Nanobody design against a Stappiaceae NIPSNAP domain

The site on this NIPSNAP domain-containing protein from Stappiaceae posed a mixed chemical problem. Its helices and strands placed acidic and basic side chains close together, so a binder had to accommodate both charges while also meeting nonpolar surface and exposed backbone. All structures and binding effects described here were predicted by computation, not measured.

Target sequence: MITCYIKYEIEPAKLNEFEEYARMWIPLVEKFGGTHHGYYLPHESPSDLAVCLFSFPSLADYEAYRAKSMEDADCQKAFRFAEETACIRRYDRHFLRPVT

Starting nanobody (VHH): QVQLVESGGGLVQPGGSLRLSCAASGSSLRRLSRGWYRQAPGKQRELVAHIRADGKIRYADSVKGRFTISRDNAKNTVYLQMNSLKPEDTAVYYCNEKLGSGEGPGGYNERVEYSWGQGTQVTVSS

Here is the predicted structure of the unmutated complex.
């Protein structure tokens, strides 16, 4: 089991667009065999911070998901939405081992 | 830090043409994509044209057939040829680029960031 952690710096004026982006990705990760643990947006926090977490059985399964996502029409729509809205300033992706 | 400098804006009559340029400083990061956006007073910034590293291009519906994005990778420069300009094209035009480090299946970290230029004014009026 491997967990993907993404820390986003979002454009605060585009928070609603980022939330819509997040809603697209939750079912898309699960479509390709992942378990989504949610997106987390600012509440009492810096206004530009967002986080998401999701897991795959292995890094190989994650890599297979990434490859399939590049050809998937719904994933392509989500990629275009991020480009059009420019709601993300930067992000960092990390792979973490869960403690069980 | 990458710096982006837009040029080529100005005042033009309806039906006229302008060519915008966006020159980028060198970077050790990979250029994943480059784009042109515009913002009219009191409006949100909107995508105009976008080119991916693999050469795939996308335009906003409002500019299709009139605007052309192109690039010169040797000069780290992206262009926007704007033909048949209309008063509704009046805006500040910004370029951006998406830069990445660590990537692809098998990379354990991926960092992505967007850099923006300062903008160049385009005014279309008679």
């Amino acid at each position: 089991m491997i967990t993907c952690y993404i820390k986003y710096e979002i454009e605060p004026a585009k928070l609603n667009e980022f939330e819509e982006y997040a809603r697209m990705w939750i079912p898309l990760v699960e479509k390709f065999g992942g378990t989504h643990h949610g997106y987390y947006l600012p509440h009492e926090s810096p206004s530009d911070l967002a986080v998401c977490l999701f897991s795959f059985p292995s890094l190989a399964d994650y890599e297979a998901y990434r490859a399939k996502s590049m050809e998937d029409a719904d994933c392509q729509k989500a990629f275009r939405f991020a480009e059009e809205t420019a709601c993300i300033r930067r992000y960092d992706r990390h792979f973490l081992r869960p403690v069980t | 830090q990458v710096q982006l400098v837009e040029s080529g804006g100005g005042l033009v009559q309806p039906g006229g043409s302008l060519r915008l340029s966006c020159a980028a400083s060198g970077s050790s990061l990979r250029r994943l994509s480059r784009g042109w956006y515009r913002q009219a007073p009191g409006k949100q910034r909107e995508l105009v044209a976008h080119i991916r590293a693999d050469g795939k291009i996308r335009y906003a519906d409002s500019v299709k057939g009139r605007f052309t994005i192109s690039r010169d990778n040797a000069k780290n420069t992206v262009y926007l040829q704007m033909n048949s300009l209309k008063p509704e094209d009046t805006a500040v035009y910004y370029c951006n680029e998406k830069l990445g480090s660590g990537e692809g299946p098998g990379g354990y970290n991926e960092r992505v960031e967007y850099s923006w230029g300062q903008g160049t004014q385009v005014t279309v009026s008679s």

Numbering runs sequentially along each chain, not by an antibody scheme. In the starting model, the binder's CDR3 paired with a target strand through backbone hydrogen bonds: Glu110 with target Arg93, Val112 with target Tyr91, and Tyr114 with target Arg89. Binder Arg111 formed a salt bridge with target Asp92. Binder Tyr37, Leu47, His50 and Arg58 faced the helix carrying target Arg80, Glu83 and Glu84. All mutations were in the binder, and each candidate was built from and compared with the template, the best design up to that point.

Candidate 1. Arg52 to Glu in CDR2, with Ser101 to Glu and Asn109 to His in CDR3, outperformed the starting design in silico. Positions 52 and 101 had no stable contact before or after, and His109 only grazed target Arg93, as Asn had. Binder Tyr114 gained packing against target Glu83. The mutations made the binder more negative, but their own contacts did not explain the gain. All three were carried forward in the new template.

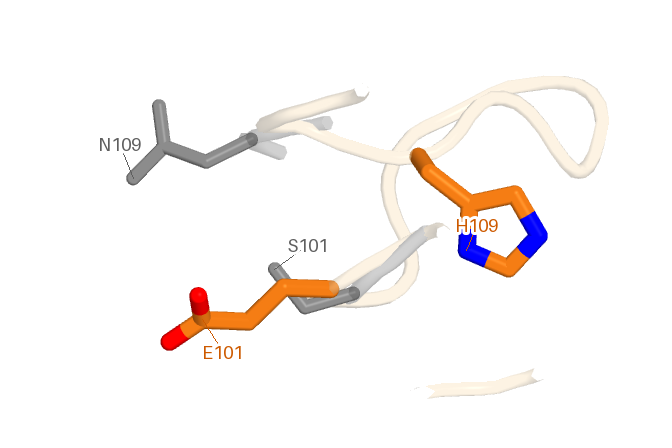
Asn109 to His and Ser101 to Glu, with the old binder overlaid on the new pose, old side chains gray and new ones orange; target residues, blue in close-ups, are too distant to appear. Each close-up shows one of several predicted models, with close polar atoms joined by dashes; the text follows the consensus of the predictions, so the two can differ.

Candidate 2. With Ser33 to Pro in CDR1, Arg58 to Lys in CDR2 and Tyr108 to Leu in CDR3, the binder was predicted to bind far worse. It could not be placed reliably on the target. In the template, Ser33 had brushed target Glu83, Arg58 had packed on target Arg80 and formed a salt bridge with Glu84, and Tyr108 had rested on target Arg93. Proline restricts the backbone and lysine lacks arginine's flat guanidinium group, but no cause was isolated.

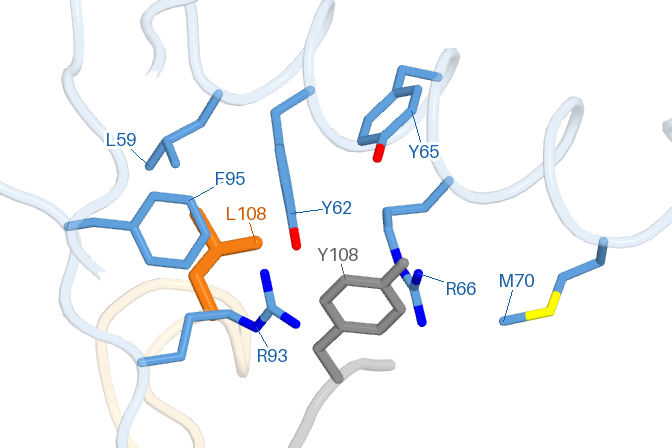
Tyr108 to Leu, overlaid on the template's pose near target Leu59, Tyr62, Arg66, Arg93 and Phe95.

Candidate 3. Pro105 to Leu and Val112 to Phe, both in CDR3, made binding much less likely, by the model. No dependable pose emerged. Pro105 had packed on target Glu63, and Val112 had met target Tyr91 with both backbone and side chain. Valine's compact, beta-branched shape suits a strand, so a bulky ring may have disturbed the pairing, although the proline was lost too.

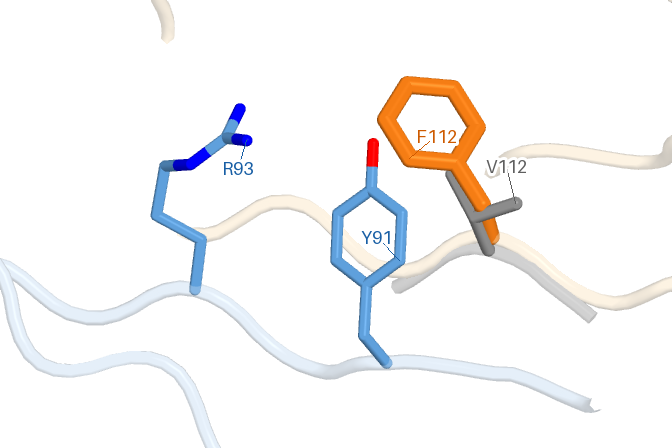
Val112 to Phe beside target Tyr91 and Arg93.

Candidate 4. The CDR1 mutations Ser33 to Ala and Arg34 to Ser left predicted binding about the same. Ser33's marginal contact with target Glu83 disappeared, and position 34 had no steady partner in either form. Binder Tyr114 also lost its hydrogen bond and packing with target Glu83, suggesting that these were dispensable. The template stayed.

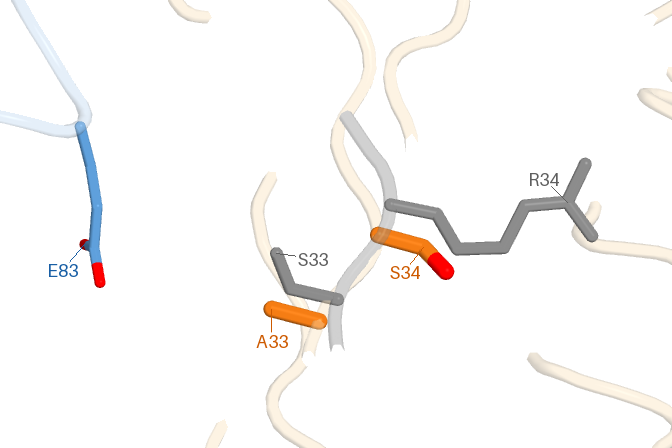
Ser33 to Ala and Arg34 to Ser, with target Glu83.

Candidate 5. Arg58 to Gln, together with Gly106 to Lys and Tyr114 to His in CDR3, underperformed heavily in silico. Gln58 still packed on target Arg80 but could not form the salt bridge to Glu84, while Lys106 gained packing on target Glu63. His114 kept the backbone bond to target Arg89, yet lost tyrosine's packing on Glu83, Ile88 and Arg89 and its hydrogen bond to Glu83. The smaller, more polar ring plausibly covered this patch poorly, though the other mutations may have contributed.

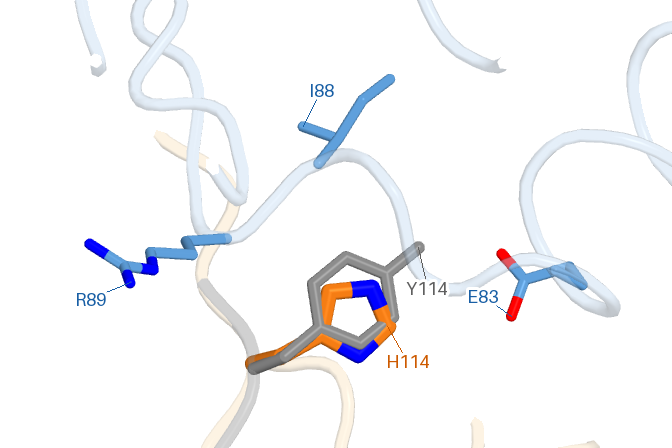
Tyr114 to His beside target Glu83, Ile88 and Arg89.

Candidate 6. The model predicted far weaker binding for Glu110 to Asp with Val112 to Tyr. It found no trustworthy arrangement of the complex. Both original residues had made backbone bonds to the target strand, at Arg93 and Tyr91 respectively. Aspartate favors strands less than glutamate does, and tyrosine again put a large ring at position 112, so either could have unsettled the pairing.

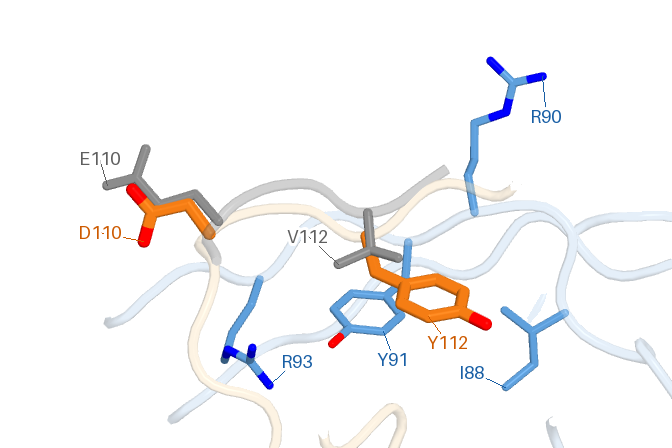
Val112 to Tyr and Glu110 to Asp, with target Ile88, Arg90, Tyr91 and Arg93.

Candidate 7. Combining Ser33 to Ala, Arg58 to Tyr and Tyr108 to Ile gave a binder that performed about as well as the template in silico. Ala33 had no lasting contact. Tyr58 kept the packing on target Arg80, giving up both the salt bridge to Glu84 and the like-charge pairing with Arg80, effects that may have offset each other. Ile108 packed on target Arg66 as well as Arg93. The salt bridge thus appeared nonessential in this combination, which was not adopted.

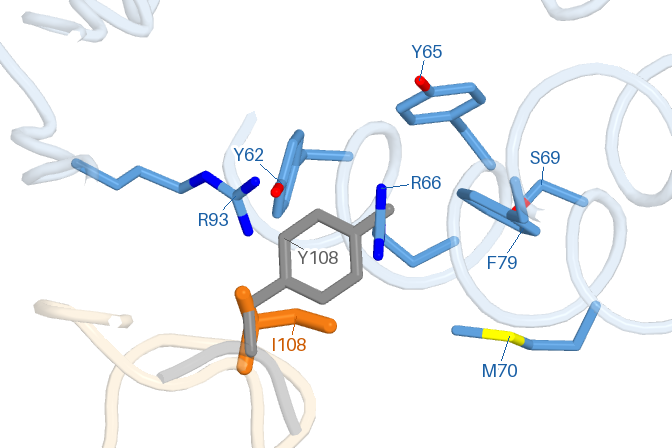
Tyr108 to Ile among target Tyr62, Tyr65, Arg66, Met70 and Arg93.

Candidate 8. Lys98 to Arg, Val112 to Asp and Tyr114 to Ser, all in CDR3, were predicted to weaken binding greatly. The binder's position became uncertain. Lys98 had formed a salt bridge with target Glu83, while Val112 and Tyr114 had covered target Tyr91, Ile88 and Arg89. Replacing those two with small polar residues probably stripped the paired strand of its nonpolar support.

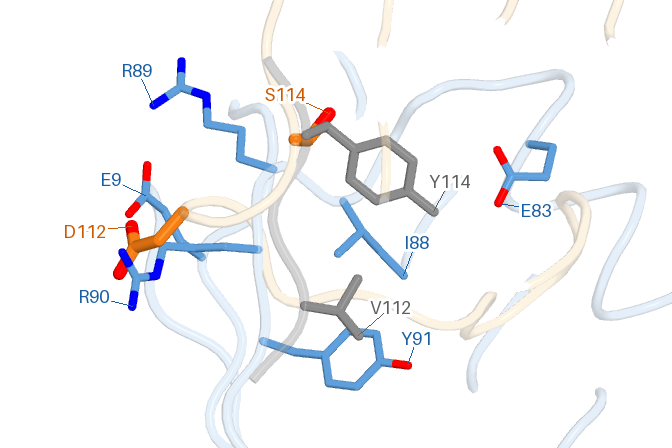
Tyr114 to Ser and Val112 to Asp, overlaid on the template's pose near target Glu83, Ile88, Arg89 and Tyr91.

Candidate 9. A binder carrying Arg58 to Tyr, Pro105 to Met and Tyr108 to Gly was far less likely to bind, by the model. No reliable complex was obtained. Tyr58 had been tolerated in candidate 7, which pointed toward the CDR3 pair. Removing Pro105 from target Glu63 and the Tyr108 ring from target Arg93 may have left the loop too flexible and poorly anchored.

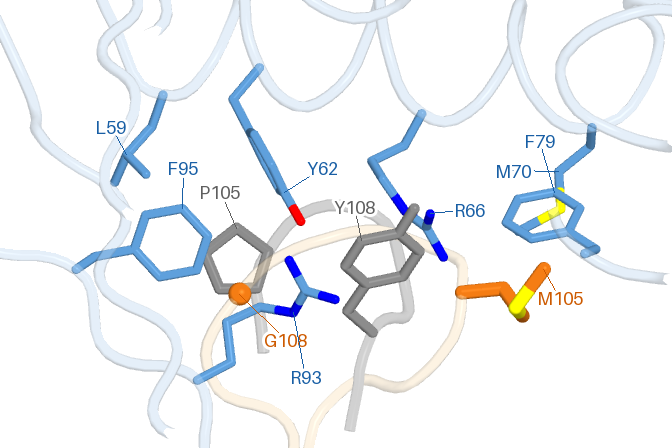
Tyr108 to Gly and Pro105 to Met, overlaid on the template's pose near target Leu59, Tyr62, Arg66 and Arg93.

Candidate 10. Predicted binding was essentially unchanged by Gly106 to Arg with Tyr108 to Ser. Arg106 only skimmed target Glu63 and Arg66, as glycine had. Ser108 exchanged packing on target Arg93 for faint contacts with Tyr62, Arg66 and Arg93. This template therefore did not seem to need a large side chain at 108, and it was retained.

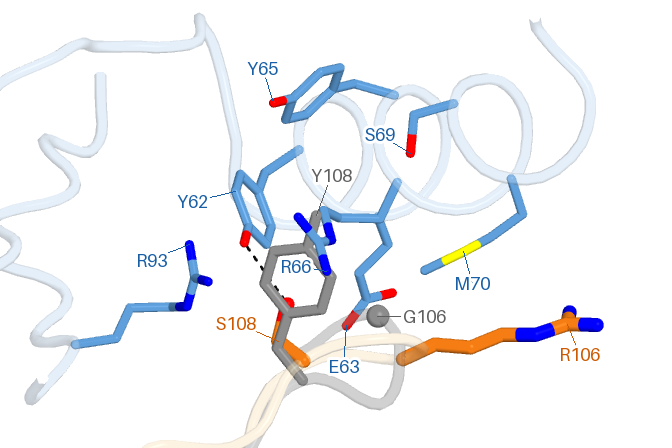
Tyr108 to Ser and Gly106 to Arg, with target Tyr62, Glu63, Arg66 and Arg93.

Candidate 11. Lys98 to Arg, Pro105 to Leu and Arg111 to Lys in CDR3 were predicted to bind much worse than the template. Arg98 lost the salt bridge to target Glu83, Leu105 left target Glu63, and Lys111 packed on target Asp92 without arginine's salt bridge. Binder Arg58 gained a salt bridge to target Glu83, but binder Glu52 also came near that acid, and Tyr114 lost contact with it. Keeping the same charges had not kept the same ion pairs, perhaps because lysine and arginine differ in reach and shape.

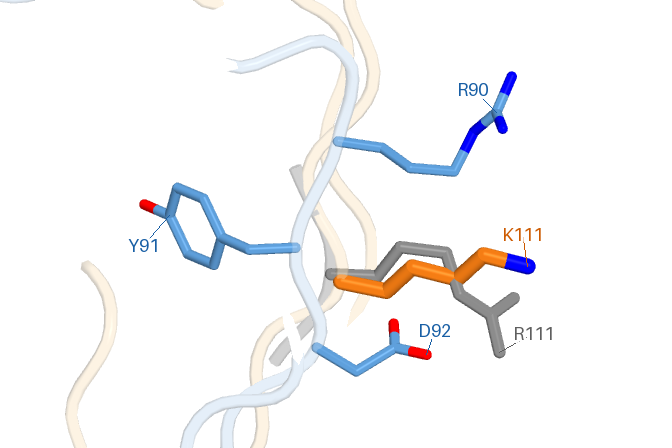
Arg111 to Lys beside target Arg90, Tyr91 and Asp92.

Candidate 12. Ser33 to Ala with Gly102 to Tyr in CDR3 was predicted to bind more tightly. Neither new residue had a persistent target contact. Instead, binder Tyr108 moved off target Arg93 to pack on Leu59 and Glu63 and hydrogen-bond to Glu63, using both its ring and its hydroxyl. Ala33 had appeared in two neutral candidates, so Tyr102 may have acted by reshaping the loop, though it was not tested alone. Both mutations entered the template.

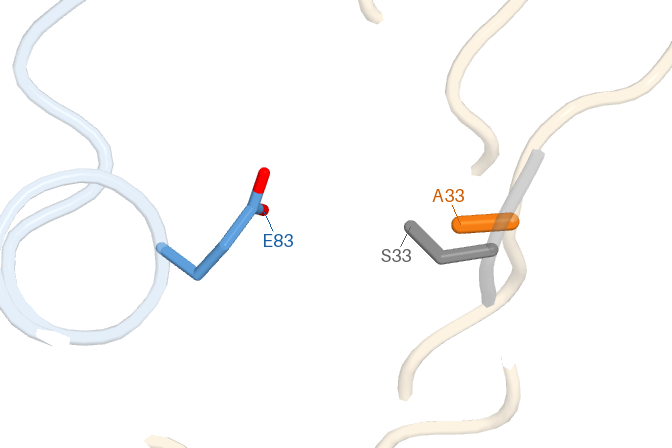
Ser33 to Ala, with target Glu83.

Candidate 13. Ala33 to Ser, His109 to Ser and Arg111 to Lys underperformed the new template by a wide margin in silico. Position 33 remained without a partner. His109 had by now been hydrogen-bonding to target Asp92 and packing on His94, whereas serine only grazed Arg93 and His94. Lys111 retained little of arginine's packing on target Asp92. Binder Lys98 also lost its bridge to target Glu83, and Glu110 its contacts with target Tyr91. The smaller side chains probably loosened the fit along the strand.

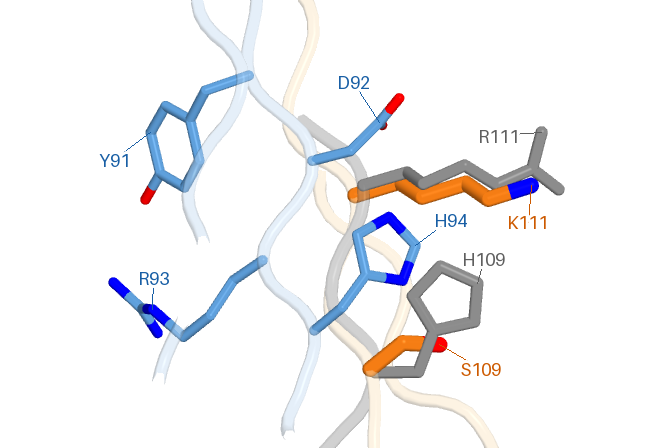
His109 to Ser and Arg111 to Lys along target Tyr91, Asp92, Arg93 and His94.

Candidate 14. Gly100 to Ala and Glu103 to Gly, both in CDR3, sharply lowered the modelled likelihood of binding. The pose could not be established. Neither original residue had held a steady target contact, so contacts offered no explanation. Glycine permits backbone angles that other residues resist, and moving it may have altered the loop's shape.

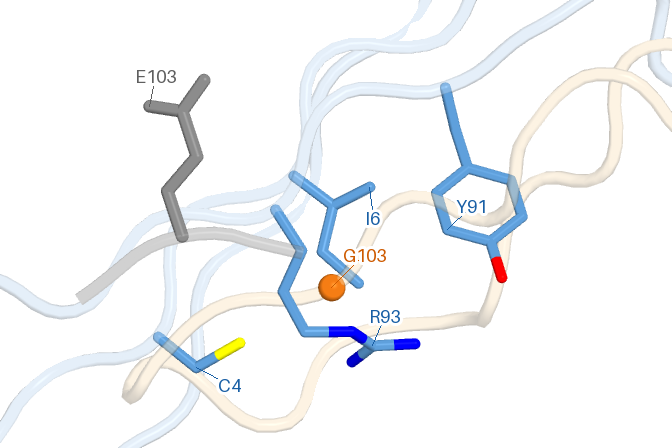
Glu103 to Gly, overlaid on the template's pose near target Cys4, Ile6, Tyr91 and Arg93.

Candidate 15. With Arg34 to Ser, Glu103 to Gly and Pro105 to Val, the binder was predicted to bind better. None of these positions touched the target steadily before or after, so the effect was presumably indirect. Around target Glu83, binder His50 gained packing and Arg58 a salt bridge, while Glu52 brought a like charge close. Lys98 lost its bridge and Tyr114 its hydrogen bond to that residue, and Glu110 lost its hydrogen bond to target Tyr91. All three mutations were carried forward. Gly103 being tolerated here made Ala100 the likelier liability in candidate 14.

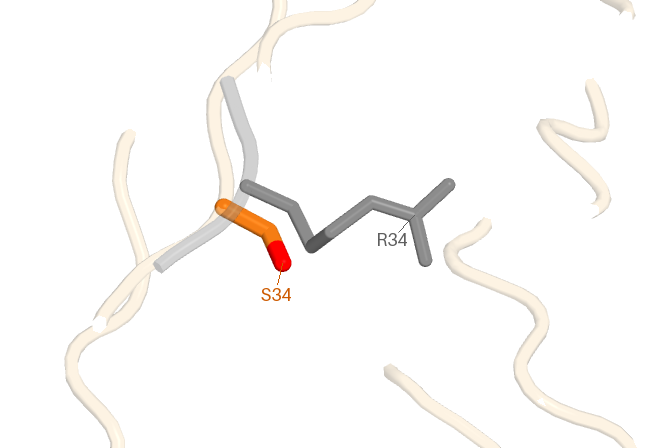
Arg34 to Ser, with no target residue near enough to be drawn.

Candidate 16. The CDR3 mutations Lys98 to Leu, Gly107 to Tyr and Arg111 to Tyr were predicted to bind far more weakly. The model gave no convincing placement. In the template, Lys98 had only brushed target Tyr91, Arg111 had lightly touched target Tyr91 and Asp92, and Gly107 had no regular partner. Such light contacts explained little; lost positive charge or added bulk in the loop may have mattered.

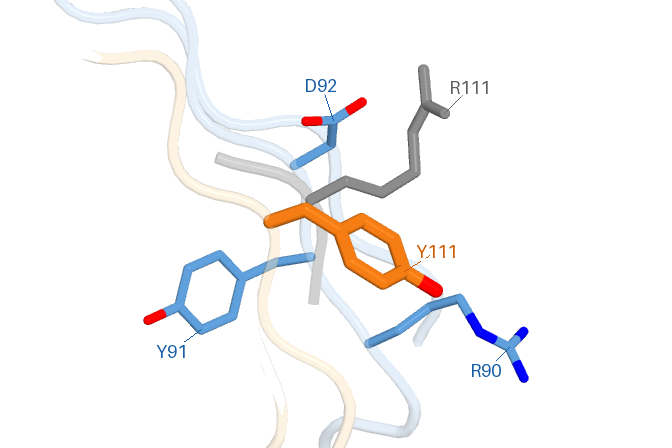
Arg111 to Tyr beside target Arg90, Tyr91 and Asp92.

Candidate 17. Arg58 to Leu, with Tyr108 to Arg and Glu113 to Lys in CDR3, greatly underperformed in silico. No pose was credible. Leucine could not replace Arg58's salt bridges to target Glu83 and Glu84, and Tyr108 had been nestled against target Leu59, Glu63 and Phe95. Glu113 had lain at the fringe of target Arg89 and Arg90, where a lysine might be repelled. The individual effects could not be separated.

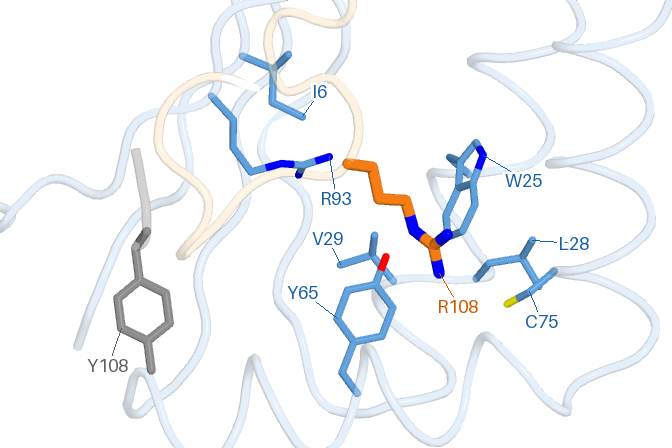
Tyr108 to Arg, overlaid on the template's pose near target Ile6, Trp25, Tyr65 and Arg93.

Candidate 15 was the best design overall. It was predicted to bind far better than the start, with a confidently modelled interface. It carried Arg52 to Glu, Ser101 to Glu and Asn109 to His from candidate 1, Ser33 to Ala and Gly102 to Tyr from candidate 12, and its own Arg34 to Ser, Glu103 to Gly and Pro105 to Val.

Final nanobody: QVQLVESGGGLVQPGGSLRLSCAASGSSLRRLASGWYRQAPGKQRELVAHIEADGKIRYADSVKGRFTISRDNAKNTVYLQMNSLKPEDTAVYYCNEKLGEYGGVGGYHERVEYSWGQGTQVTVSS

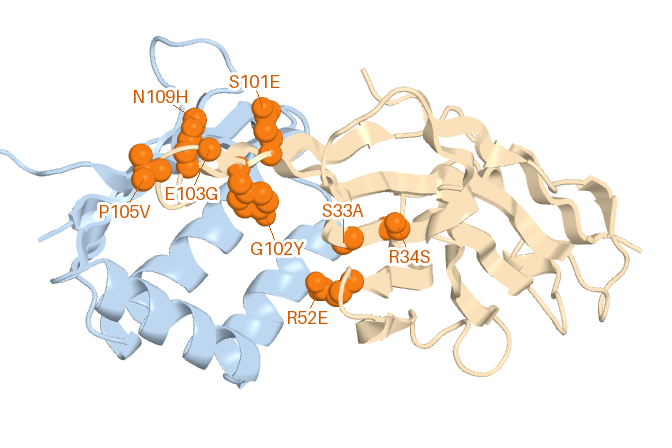
The final complex, with the target pale blue, the binder pale orange and side chains that differ from the start as orange spheres.

For this target, the predictions favored a CDR3 strand paired with target Arg89, Tyr91 and Arg93 through binder positions 114, 112 and 110. The preferred side chains were a large aromatic at 114 over target Ile88 and Arg89, a compact valine at 112 against Tyr91, and glutamate at 110 for a salt bridge to Arg93. Histidine at 109 suited target Asp92 and His94. Tyrosine at 108 suited target Leu59, Glu63 and Phe95, although an earlier template tolerated isoleucine or serine there.

On the target helix, the model favored binder Tyr37 hydrogen-bonding to the backbone of Glu83, Leu47 and His50 packing alongside, and Arg58 bridging Glu83 and Glu84, with tyrosine a possible alternative at 58. Binder Trp116 covered target Ala86. Positions 37, 47, 50 and 116 were never varied.

The predictions argued against aromatic or acidic residues at 112, smaller polar residues at 114, and replacing Lys98, Gly100 or Arg111, even by similar residues. These mutations were only tested in combinations, so each warning remained an inference. Gains came mostly with mutations that had no direct contact, suggesting that the model favored an intact strand pairing with adjustments to the loops around it.